# Antibody variants against a Rieske 2Fe-2S domain-containing protein

The target is a Rieske 2Fe-2S domain-containing protein from Actinomycetes.

Target sequence (residues unprefixed): MTDVEYRYVARSGQVPEGVVRRFFVDGGEAGEVEIALARSEGVVHAMSNYCTHLDCLLSSGRVTEDGLLCSCHGSVFDYADGEPITPPATRPVQVYPVKEEDGRVLVAVPPGARPPGPRRRRHQGVG

Starting antibody Fv (heavy chain H: and light chain L:, each numbered sequentially): VH: EVQLVQSGAEVKKPGASVKVSCKASGYTRTFRYIHWVRQAPGQGLEWIGGINSKSGFTYYRRKFQGRVTMTADTSTSTVYMELSSLRSEDTAVYYCARIVWLGYGDVSVLAYWGQGTLVTVSS VL: DVQVTQSPSSLSASVGDRVTITCRSSQSVYDYYDGNSLSWYLHKPGKAPQLLIYDISNRASGVPDRFSGSGSGTDFTLTISSLQPEDFATYYCLQGEVFSNTFGQGTKVEIK

This is the structural model for those sequences.
């Protein structure tokens, strides 16, 4: 059973159609999580604010019909699951459950979600 | 459960082209990345390339660039691989496979495979 | 292009034997922000390949405990702790990520 707690993040009007902006949500044991909220085709999507290529801020990117475009090197991520549609990113971005109720955007950080913030180098040399 | 069903065996002459289809059934929402792998008689598995079926973005091993074209028809959940300028060494079983993300979404693997399509190139 | 070499090319073994297959890649899997990793597949004639191990050491769903993977950097090992009759097959390592992959040439495990 995976009950998740939704937290208030923004008013709906703060994320207009075609806009991506940075917000923060309380992730509990994960601490404060930096997210990008983007509205495409009327739906608000939430994902980690860091591109999996080189940690460029996704909130500095652009909403497109195909996905969220990272401003640095042109990686595009699918809104629904964070999967990379185009290189150079080769790993998905963490997505978060979102619901929109009564003019409010609510986001959940489920247990076991990937740690927030920029990723460190995995390993150097022998692991 | 996702199933990948490929088109039937083909016999072609050198210099011709072949187009193999791969149709996904079941949970087609996850029909996003389809890769193609072949095995020639007496040889190992060889990765050819793949396609993101939603965007149409394709990525091919250098050996096949210029001879392979992959396309997708999302309305029928079908991906196609066309190999042109066929040679006898292109005789192989061609597999399609669907990517799944594991390891908290960090790792892509070829999780679901089609049954294979034998393509025979003979004069 | 990444080059991936398996050793041995073939081996003969009896049921109950411990089998070890190695895979060496020209590219390290420890690159930062790279989705690159190493996986292992089993392939039997007339059947599609089957995933055994992903991300070096993780067994795929339904894969028996006798299969284990290990390694780091450029050198990787698949171990079958006690070979069973259904394990006679060809084994492949695969290095890559969602946009580029390279198989090793395969290791055929035959009954002695």
């Amino acid at each position: 059973m995976t009950d998740v707690e939704y937290r208030y993040v923004a008013r709906s009007g703060q994320v207009p159609e075609g806009v991506v902006r940075r917000f923060f949500v309380d992730g509990g044991e994960a601490g404060e999580v930096e997210i990008a909220l983007a509205r495409s085709e009327g739906v608000v999507h939430a994902m980690s604010n860091y591109c999996t290529h080189l940690d460029c801020l996704l909130s500095s990117g652009r909403v497109t019909e195909d996905g969220l475009l990272c401003s640095c090197h042109g990686s595009v991520f699918d809104y629904a699951d964070g999967e990379p549609i185009t290189p150079p990113a080769t790993r998905p971005v963490q997505v978060y459950p979102v619901k929109e109720e009564d003019g409010r955007v609510l986001v959940a950080v489920p247990p076991g979600a990937r740690p927030p913030g920029p990723r460190r180098r995995r390993h150097q040399g022998v692991g | 459960e996702v199933q990948l069903v490929q088109s039937g065996a083909e016999v072609k002459k050198p210099g011709a082209s072949v187009k193999v289809s791969c149709k996904a059934s079941g949970y087609t929402r996850t029909f996003r990345y389809i890769h193609w792998v072949r095995q020639a008689p007496g040889q190992g598995l060889e990765w050819i390339g793949g396609i993101n079926s939603k965007s149409g973005f394709t990525y091919y091993r250098r050996k096949f660039q210029g001879r392979v074209t992959m396309t997708a028809d999302t309305s029928t959940s079908t991906v196609y691989m066309e190999l042109s300028s066929l040679r006898s060494e292109d005789t192989a079983v061609y597999y399609c496979a669907r990517i799944v993300w594991l390891g908290y979404g960090d790792v892509s693997v070829l999780a679901y495979w089609g049954q294979g399509t034998l393509v025979t190139v003979s004069s | 292009d990444v080059q991936v070499t398996q050793s041995p090319s073939s081996l003969s073994a009896s049921v109950g034997d411990r089998v070890t297959i190695t895979c060496r890649s020209s590219q390290s899997v420890y690159d930062y922000y790279d989705g690159n990793s190493l996986s292992w597949y089993l392939h039997k004639p007339g059947k599609a390949p089957q995933l055994l191990i992903y991300d070096i050491s993780n067994r795929a769903s339904g894969v028996p405990d006798r299969f284990s993977g290990s390694g780091s950097g450029t050198d990787f090992t698949l171990t079958i702790s006690s070979l069973q009759p259904e394990d006679f097959a060809t084994y492949y390592c695969l290095q890559g990520e969602v946009f580029s992959n390279t198989f090793g040439q395969g290791t055929k495990v035959e009954i002695k």

Every structure and outcome here is computed, so the verdicts reflect predicted interface scores and not measured affinities.

## L:Tyr33→His

The L:Tyr33→His mutant is about level with the starting design, which remains the reference. The tyrosine lies against His53, Leu54, Asp55 and Arg119, whereas the smaller histidine reaches only His53 and Leu54. A ring at this patch may be enough in this setting.

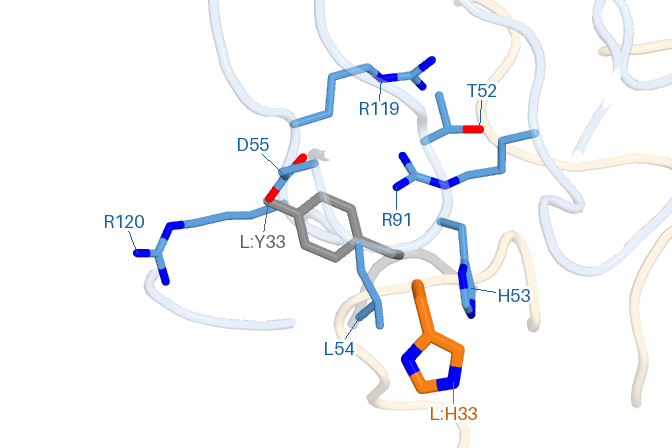
L:Tyr33→His beside target His53, Leu54, Asp55 and Arg119, with the old side chain gray, the new one orange and target residues blue. The close-ups each come from a single predicted structure, whose polar contacts are dashed; the text counts only contacts that most of the models share.

## H:Arg32→Asn, H:Tyr33→Val and L:Phe99→Leu

This triple mutant is far inferior by the score and is set aside. In the reference, H:Arg32 forms salt bridges with Asp78, Asp81 and Glu83, H:Tyr33 hydrogen-bonds to the Pro84 backbone, and L:Phe99 covers Pro84, Thr86, Pro87 and Thr90. The mutant cannot be placed reliably on the target. Loss of positive charge and aromatic surface is a likely cause, though no replacement can be singled out.

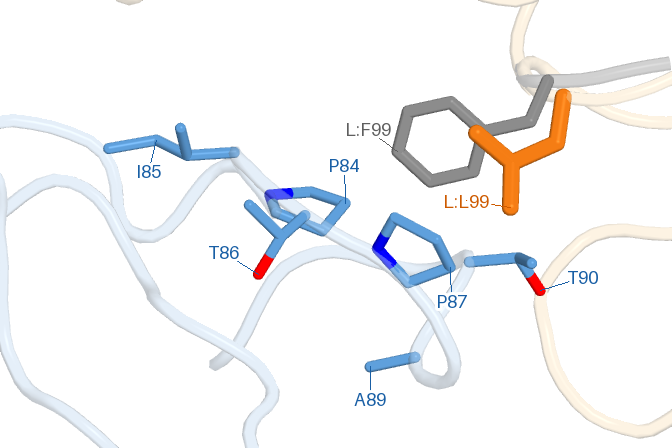
L:Phe99→Leu, laid onto the reference pose, near target Pro84, Thr86, Pro87 and Thr90.

## L:Ser37→Tyr

With L:Ser37→Tyr the modelled interface improves, and the mutant becomes the reference. Serine makes no lasting contact, while tyrosine rests against Arg91 and hydrogen-bonds to it. The longer side chain probably spans a gap, offering both a flat surface and a polar tip. Elsewhere H:Tyr104 settles against Arg114, and H:Asp106 loses its salt bridge to Arg119.

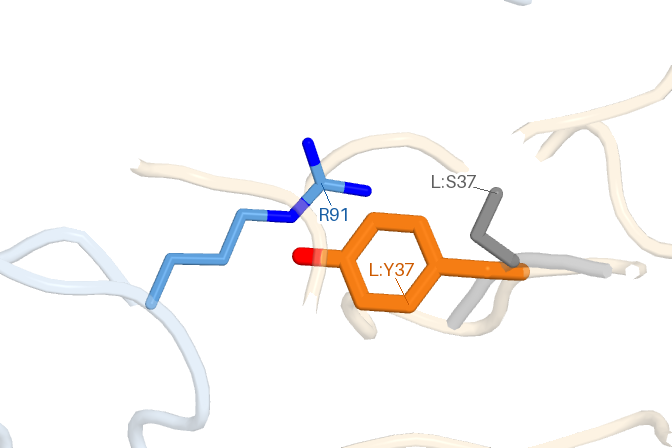
L:Ser37→Tyr beside target Arg91.

## H:Trp101→Met, L:Tyr30→Leu and L:Tyr33→His

These replacements give a much poorer predicted binder and are not kept. H:Trp101 normally hydrogen-bonds to Glu83 and sits against Pro84, Arg91 and Pro92; L:Tyr30 touches Val126, and L:Tyr33 hydrogen-bonds to Asp55. No dependable pose emerges for the mutant. Since L:His33 is tolerated in the starting design, suspicion falls more on the other changes, especially methionine, which lacks tryptophan's ring and hydrogen-bond donor.

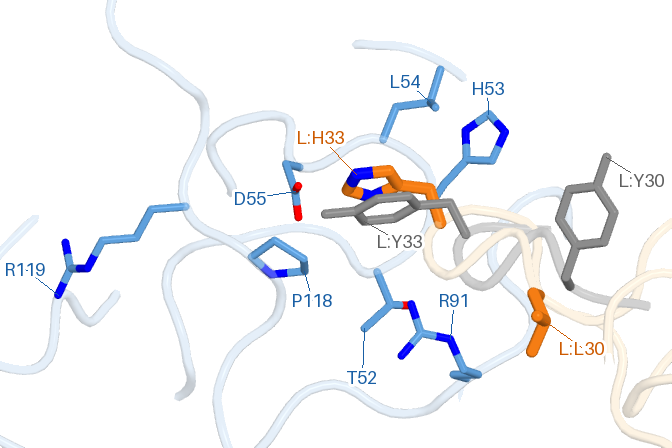
L:Tyr33→His and L:Tyr30→Leu, with target His53, Leu54, Asp55 and Arg119.

## H:Trp101→Lys and L:Tyr32→Trp

The modelled interface deteriorates sharply with this pair, and the reference stands. L:Tyr32 contacts Arg119 and hydrogen-bonds through its backbone to Arg91, but the mutant's placement is too uncertain for comparison. Lysine could in principle pair with Glu83, yet it cannot supply the broad face that H:Trp101 presents to the target's prolines. Extra bulk at L:32 may also contribute.

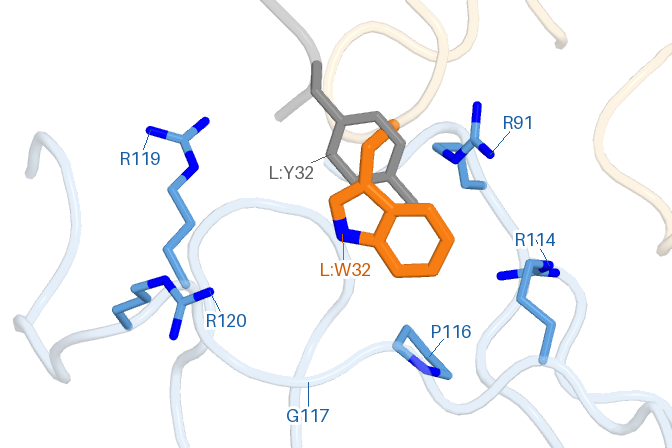
L:Tyr32→Trp near target Arg91, Arg114 and Arg119.

## L:Tyr30→Trp, L:Asp31→Arg and L:Glu97→Leu

This mutant is inferior by the score and is dropped. Position L:30 trades Val126 for Arg122 and His123, L:31 still has no stable partner, and L:97 leaves Thr90. Contacts form elsewhere with Asp78 and Ile85, but H:Tyr33 no longer leans on Glu83, nor L:Phe99 on Pro84. The gains may not repay this loosening, and a more positive light chain may suit the target's arginines poorly.

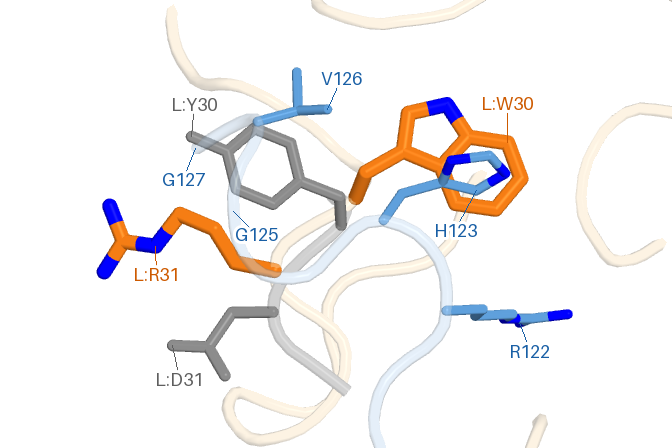
L:Tyr30→Trp and L:Asp31→Arg near target Arg122, His123 and Val126.

## L:Asp34→Ser and L:Val98→His

The double mutant is a poorer predicted binder, so neither replacement is retained. L:Ser34 preserves the backbone hydrogen bond to Thr90, but L:His98 only grazes Pro84 and Thr90, where valine sits against Thr90. A looser fit or the loss of negative charge could be responsible.

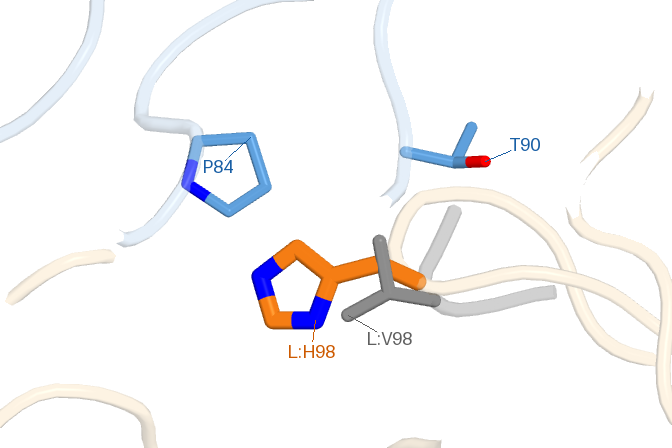
L:Val98→His beside target Pro84 and Thr90.

## H:Arg29→Phe, H:Phe57→Tyr and L:Glu97→Asn

This combination is superior by the score and becomes the reference. H:Tyr57 keeps phenylalanine's contact with Thr86 and Pro87, L:Asn97 stays against Thr90, and H:29 has no persistent contact in either form. H:Tyr104 gains Pro115 and the H:Asp106 backbone bonds to Arg91, while L:Tyr32 releases Arg119 and L:Asp34 loses its bond to Thr90. A small adjustment of the loops may underlie the gain, but no single replacement can be credited.

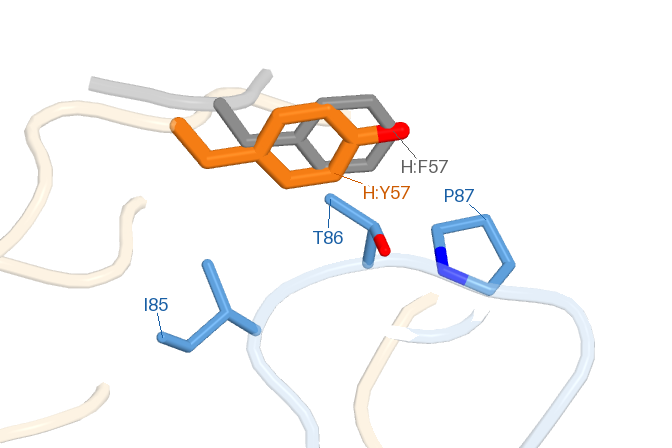
H:Phe57→Tyr beside target Ile85, Thr86 and Pro87.

## L:Tyr32→Phe, L:Asp34→Phe and L:Gly35→Ala

Here the modelled interface deteriorates, leaving the reference in place. L:Phe32 reaches Leu54, L:Phe34 meets Pro88, and L:Ala35 touches Arg91 while keeping its backbone bond to Thr90. However, the salt bridge and backbone hydrogen bond from L:Asp34 to Arg91 disappear, as do backbone bonds from H:Gly105 to Arg114 and H:Asp106 to Arg91. Nonpolar contact seems a poor exchange for polar partners around these arginines.

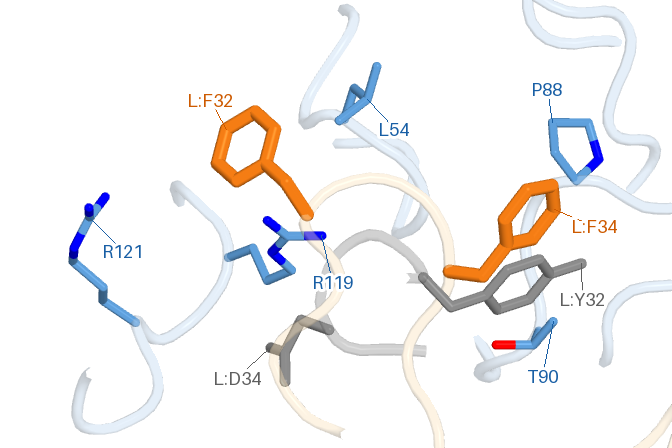
L:Tyr32→Phe and L:Asp34→Phe near target Leu54, Pro88 and Thr90, with the reference laid onto the mutant's pose.

## L:Tyr30→Asp

L:Tyr30→Asp leaves the score essentially unchanged and is not carried forward. Neither side chain holds a contact with the target, which probably explains the tolerance. Nearby, L:Tyr32 and L:Tyr33 pick up interactions with Arg119 without evident benefit.

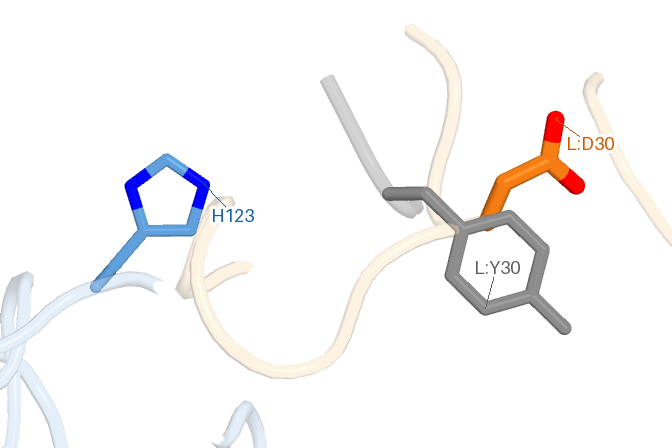
L:Tyr30→Asp with target His123.

## H:Phe31→Ser and L:Val29→Ile

This pair yields a better predicted binder, which takes over as the reference. H:Phe31 has no regular partner, whereas serine hydrogen-bonds to Glu83; a small hydroxyl donor is a natural match for a carboxylate. L:Ile29, like valine, stays off the target, although its neighbours L:Tyr32 and L:Tyr33 gain interactions with Arg119. The serine offers the more direct explanation, but its effect is not isolated.

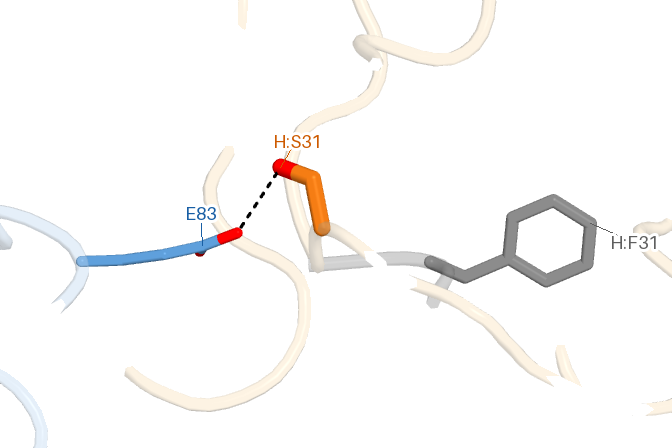
H:Phe31→Ser beside target Glu83, with the reference laid onto the mutant's pose.

## H:Arg32→Phe, H:Tyr33→Trp and L:Tyr30→Asn

By the score this mutant is greatly inferior, and it is discarded. The reference has a salt bridge from H:Arg32 to Asp81, a hydrogen bond from H:Tyr33 to the Pro84 backbone, and another from the L:Tyr30 backbone to His123. The mutant finds no convincing pose. Phenylalanine cannot complement an acidic patch, and tryptophan may not reproduce tyrosine's bonding geometry.

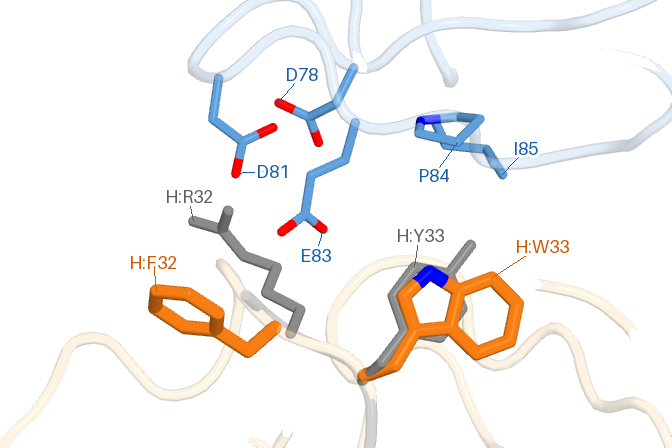
H:Tyr33→Trp and H:Arg32→Phe, laid onto the reference pose, near target Asp78, Asp81, Glu83 and Pro84.

## L:Ile29→Ala, L:Asp31→Tyr and L:Asp55→Gln

The modelled interface deteriorates severely with these replacements, and none is kept. Direct contacts do not explain this: L:Asp31 merely brushes Arg91, Arg121 and His123, and the other old and new side chains have no stable partners. The pose shifts, however, costing H:Tyr59 its contact with Pro87, and H:Asp106 and L:Tyr32 their backbone bonds to Arg91, although H:Asp106 gains a salt bridge there. Reduced loop support or negative charge may act indirectly.

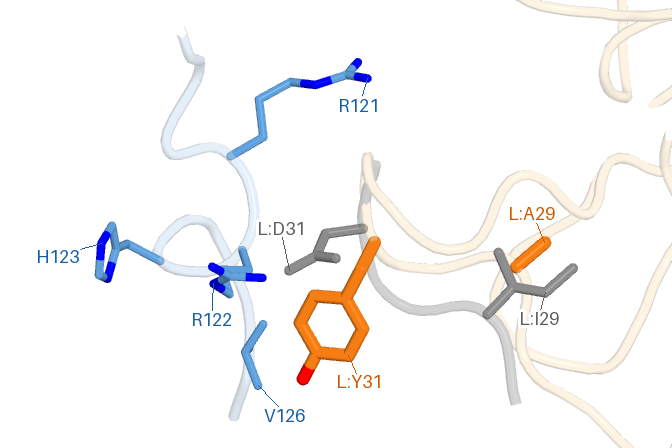
L:Asp31→Tyr and L:Ile29→Ala, with target Arg121, Arg122 and His123.

## H:Trp101→Thr, L:Tyr30→Leu and L:Gly35→Gln

This mutant is a far poorer predicted binder, and the reference holds. H:Thr101 still touches Glu83 and Pro92, but lacks tryptophan's hydrogen bond to Glu83 and contact with Pro84. L:Leu30 loses the backbone bond to His123, while L:Gln35 retains the one to Thr90. Despite some new contacts elsewhere, the links from H:Ser31 to Glu83 and H:Lys54 to Asp78 also break. Threonine is plausibly too small to stand in for the indole ring.

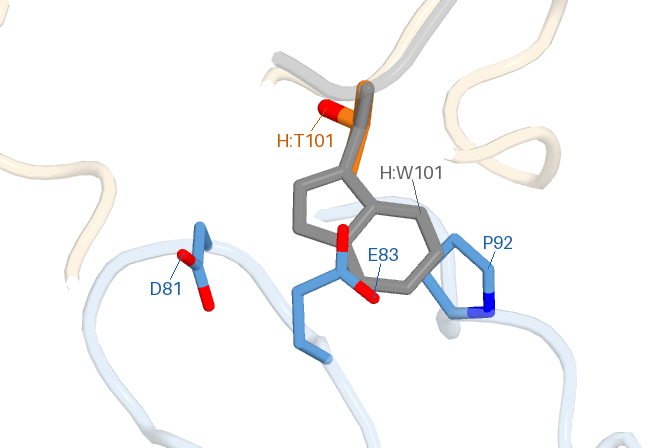
H:Trp101→Thr near target Asp81, Glu83 and Pro92, with the reference laid onto the mutant's pose.

## H:Phe29→Arg and L:Ser57→Lys

With H:Phe29→Arg, which restores the starting residue, and L:Ser57→Lys, the modelled interface improves, and both are kept. Neither position engages the target consistently before or after, so the contacts leave this gain unexplained.

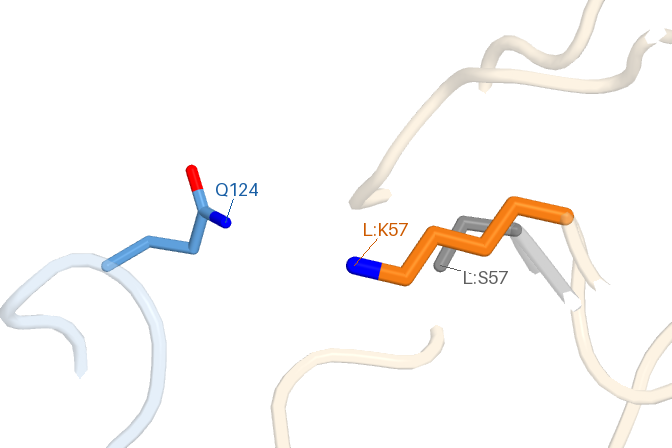
L:Ser57→Lys with target Gln124.

## The resulting design

That last mutant is the best overall, far superior to the start by the score. It carries H:Phe31→Ser, H:Phe57→Tyr, L:Val29→Ile, L:Ser37→Tyr, L:Ser57→Lys and L:Glu97→Asn, and its interface is predicted with confidence.

Final sequence: VH: EVQLVQSGAEVKKPGASVKVSCKASGYTRTSRYIHWVRQAPGQGLEWIGGINSKSGYTYYRRKFQGRVTMTADTSTSTVYMELSSLRSEDTAVYYCARIVWLGYGDVSVLAYWGQGTLVTVSS VL: DVQVTQSPSSLSASVGDRVTITCRSSQSIYDYYDGNYLSWYLHKPGKAPQLLIYDIKNRASGVPDRFSGSGSGTDFTLTISSLQPEDFATYYCLQGNVFSNTFGQGTKVEIK

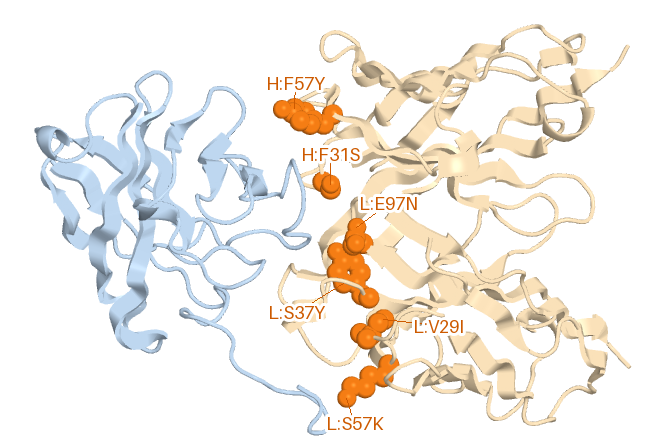
The whole final complex, with the target pale blue, the binder pale orange and side chains that differ from the start as orange spheres.

## What this target wants from a binder

At the acidic loop bearing Asp78, Asp81 and Glu83, the predictions favor positive charges and hydrogen-bond donors: H:Lys54, H:Arg32 and the small H:Ser31. They also favor H:Trp101, which bonds to Glu83 while lying against Pro84, Arg91 and Pro92.

From Pro84 to Thr90, the preferred partners are aromatic. L:Phe99 and H:Tyr57 cover this stretch, the latter also bonding to Asp66, while H:Tyr33 and H:Tyr59 hydrogen-bond to its backbone. Around Arg91 and Arg119, the models favor rings combined with polar groups, supplied by L:Tyr32, L:Tyr33, L:Tyr37 and H:Asp106. Only L:Tyr37 has its benefit shown by a lone replacement.

The predictions argue against replacing H:Trp101 or the H:Arg32 and H:Tyr33 pair, and against removing the aspartates at L:31, L:34 and L:55, although all this evidence comes from combined replacements. Position L:30 appears more permissive. Extra nonpolar contact is not favored when it comes at the cost of polar bonds to Arg91.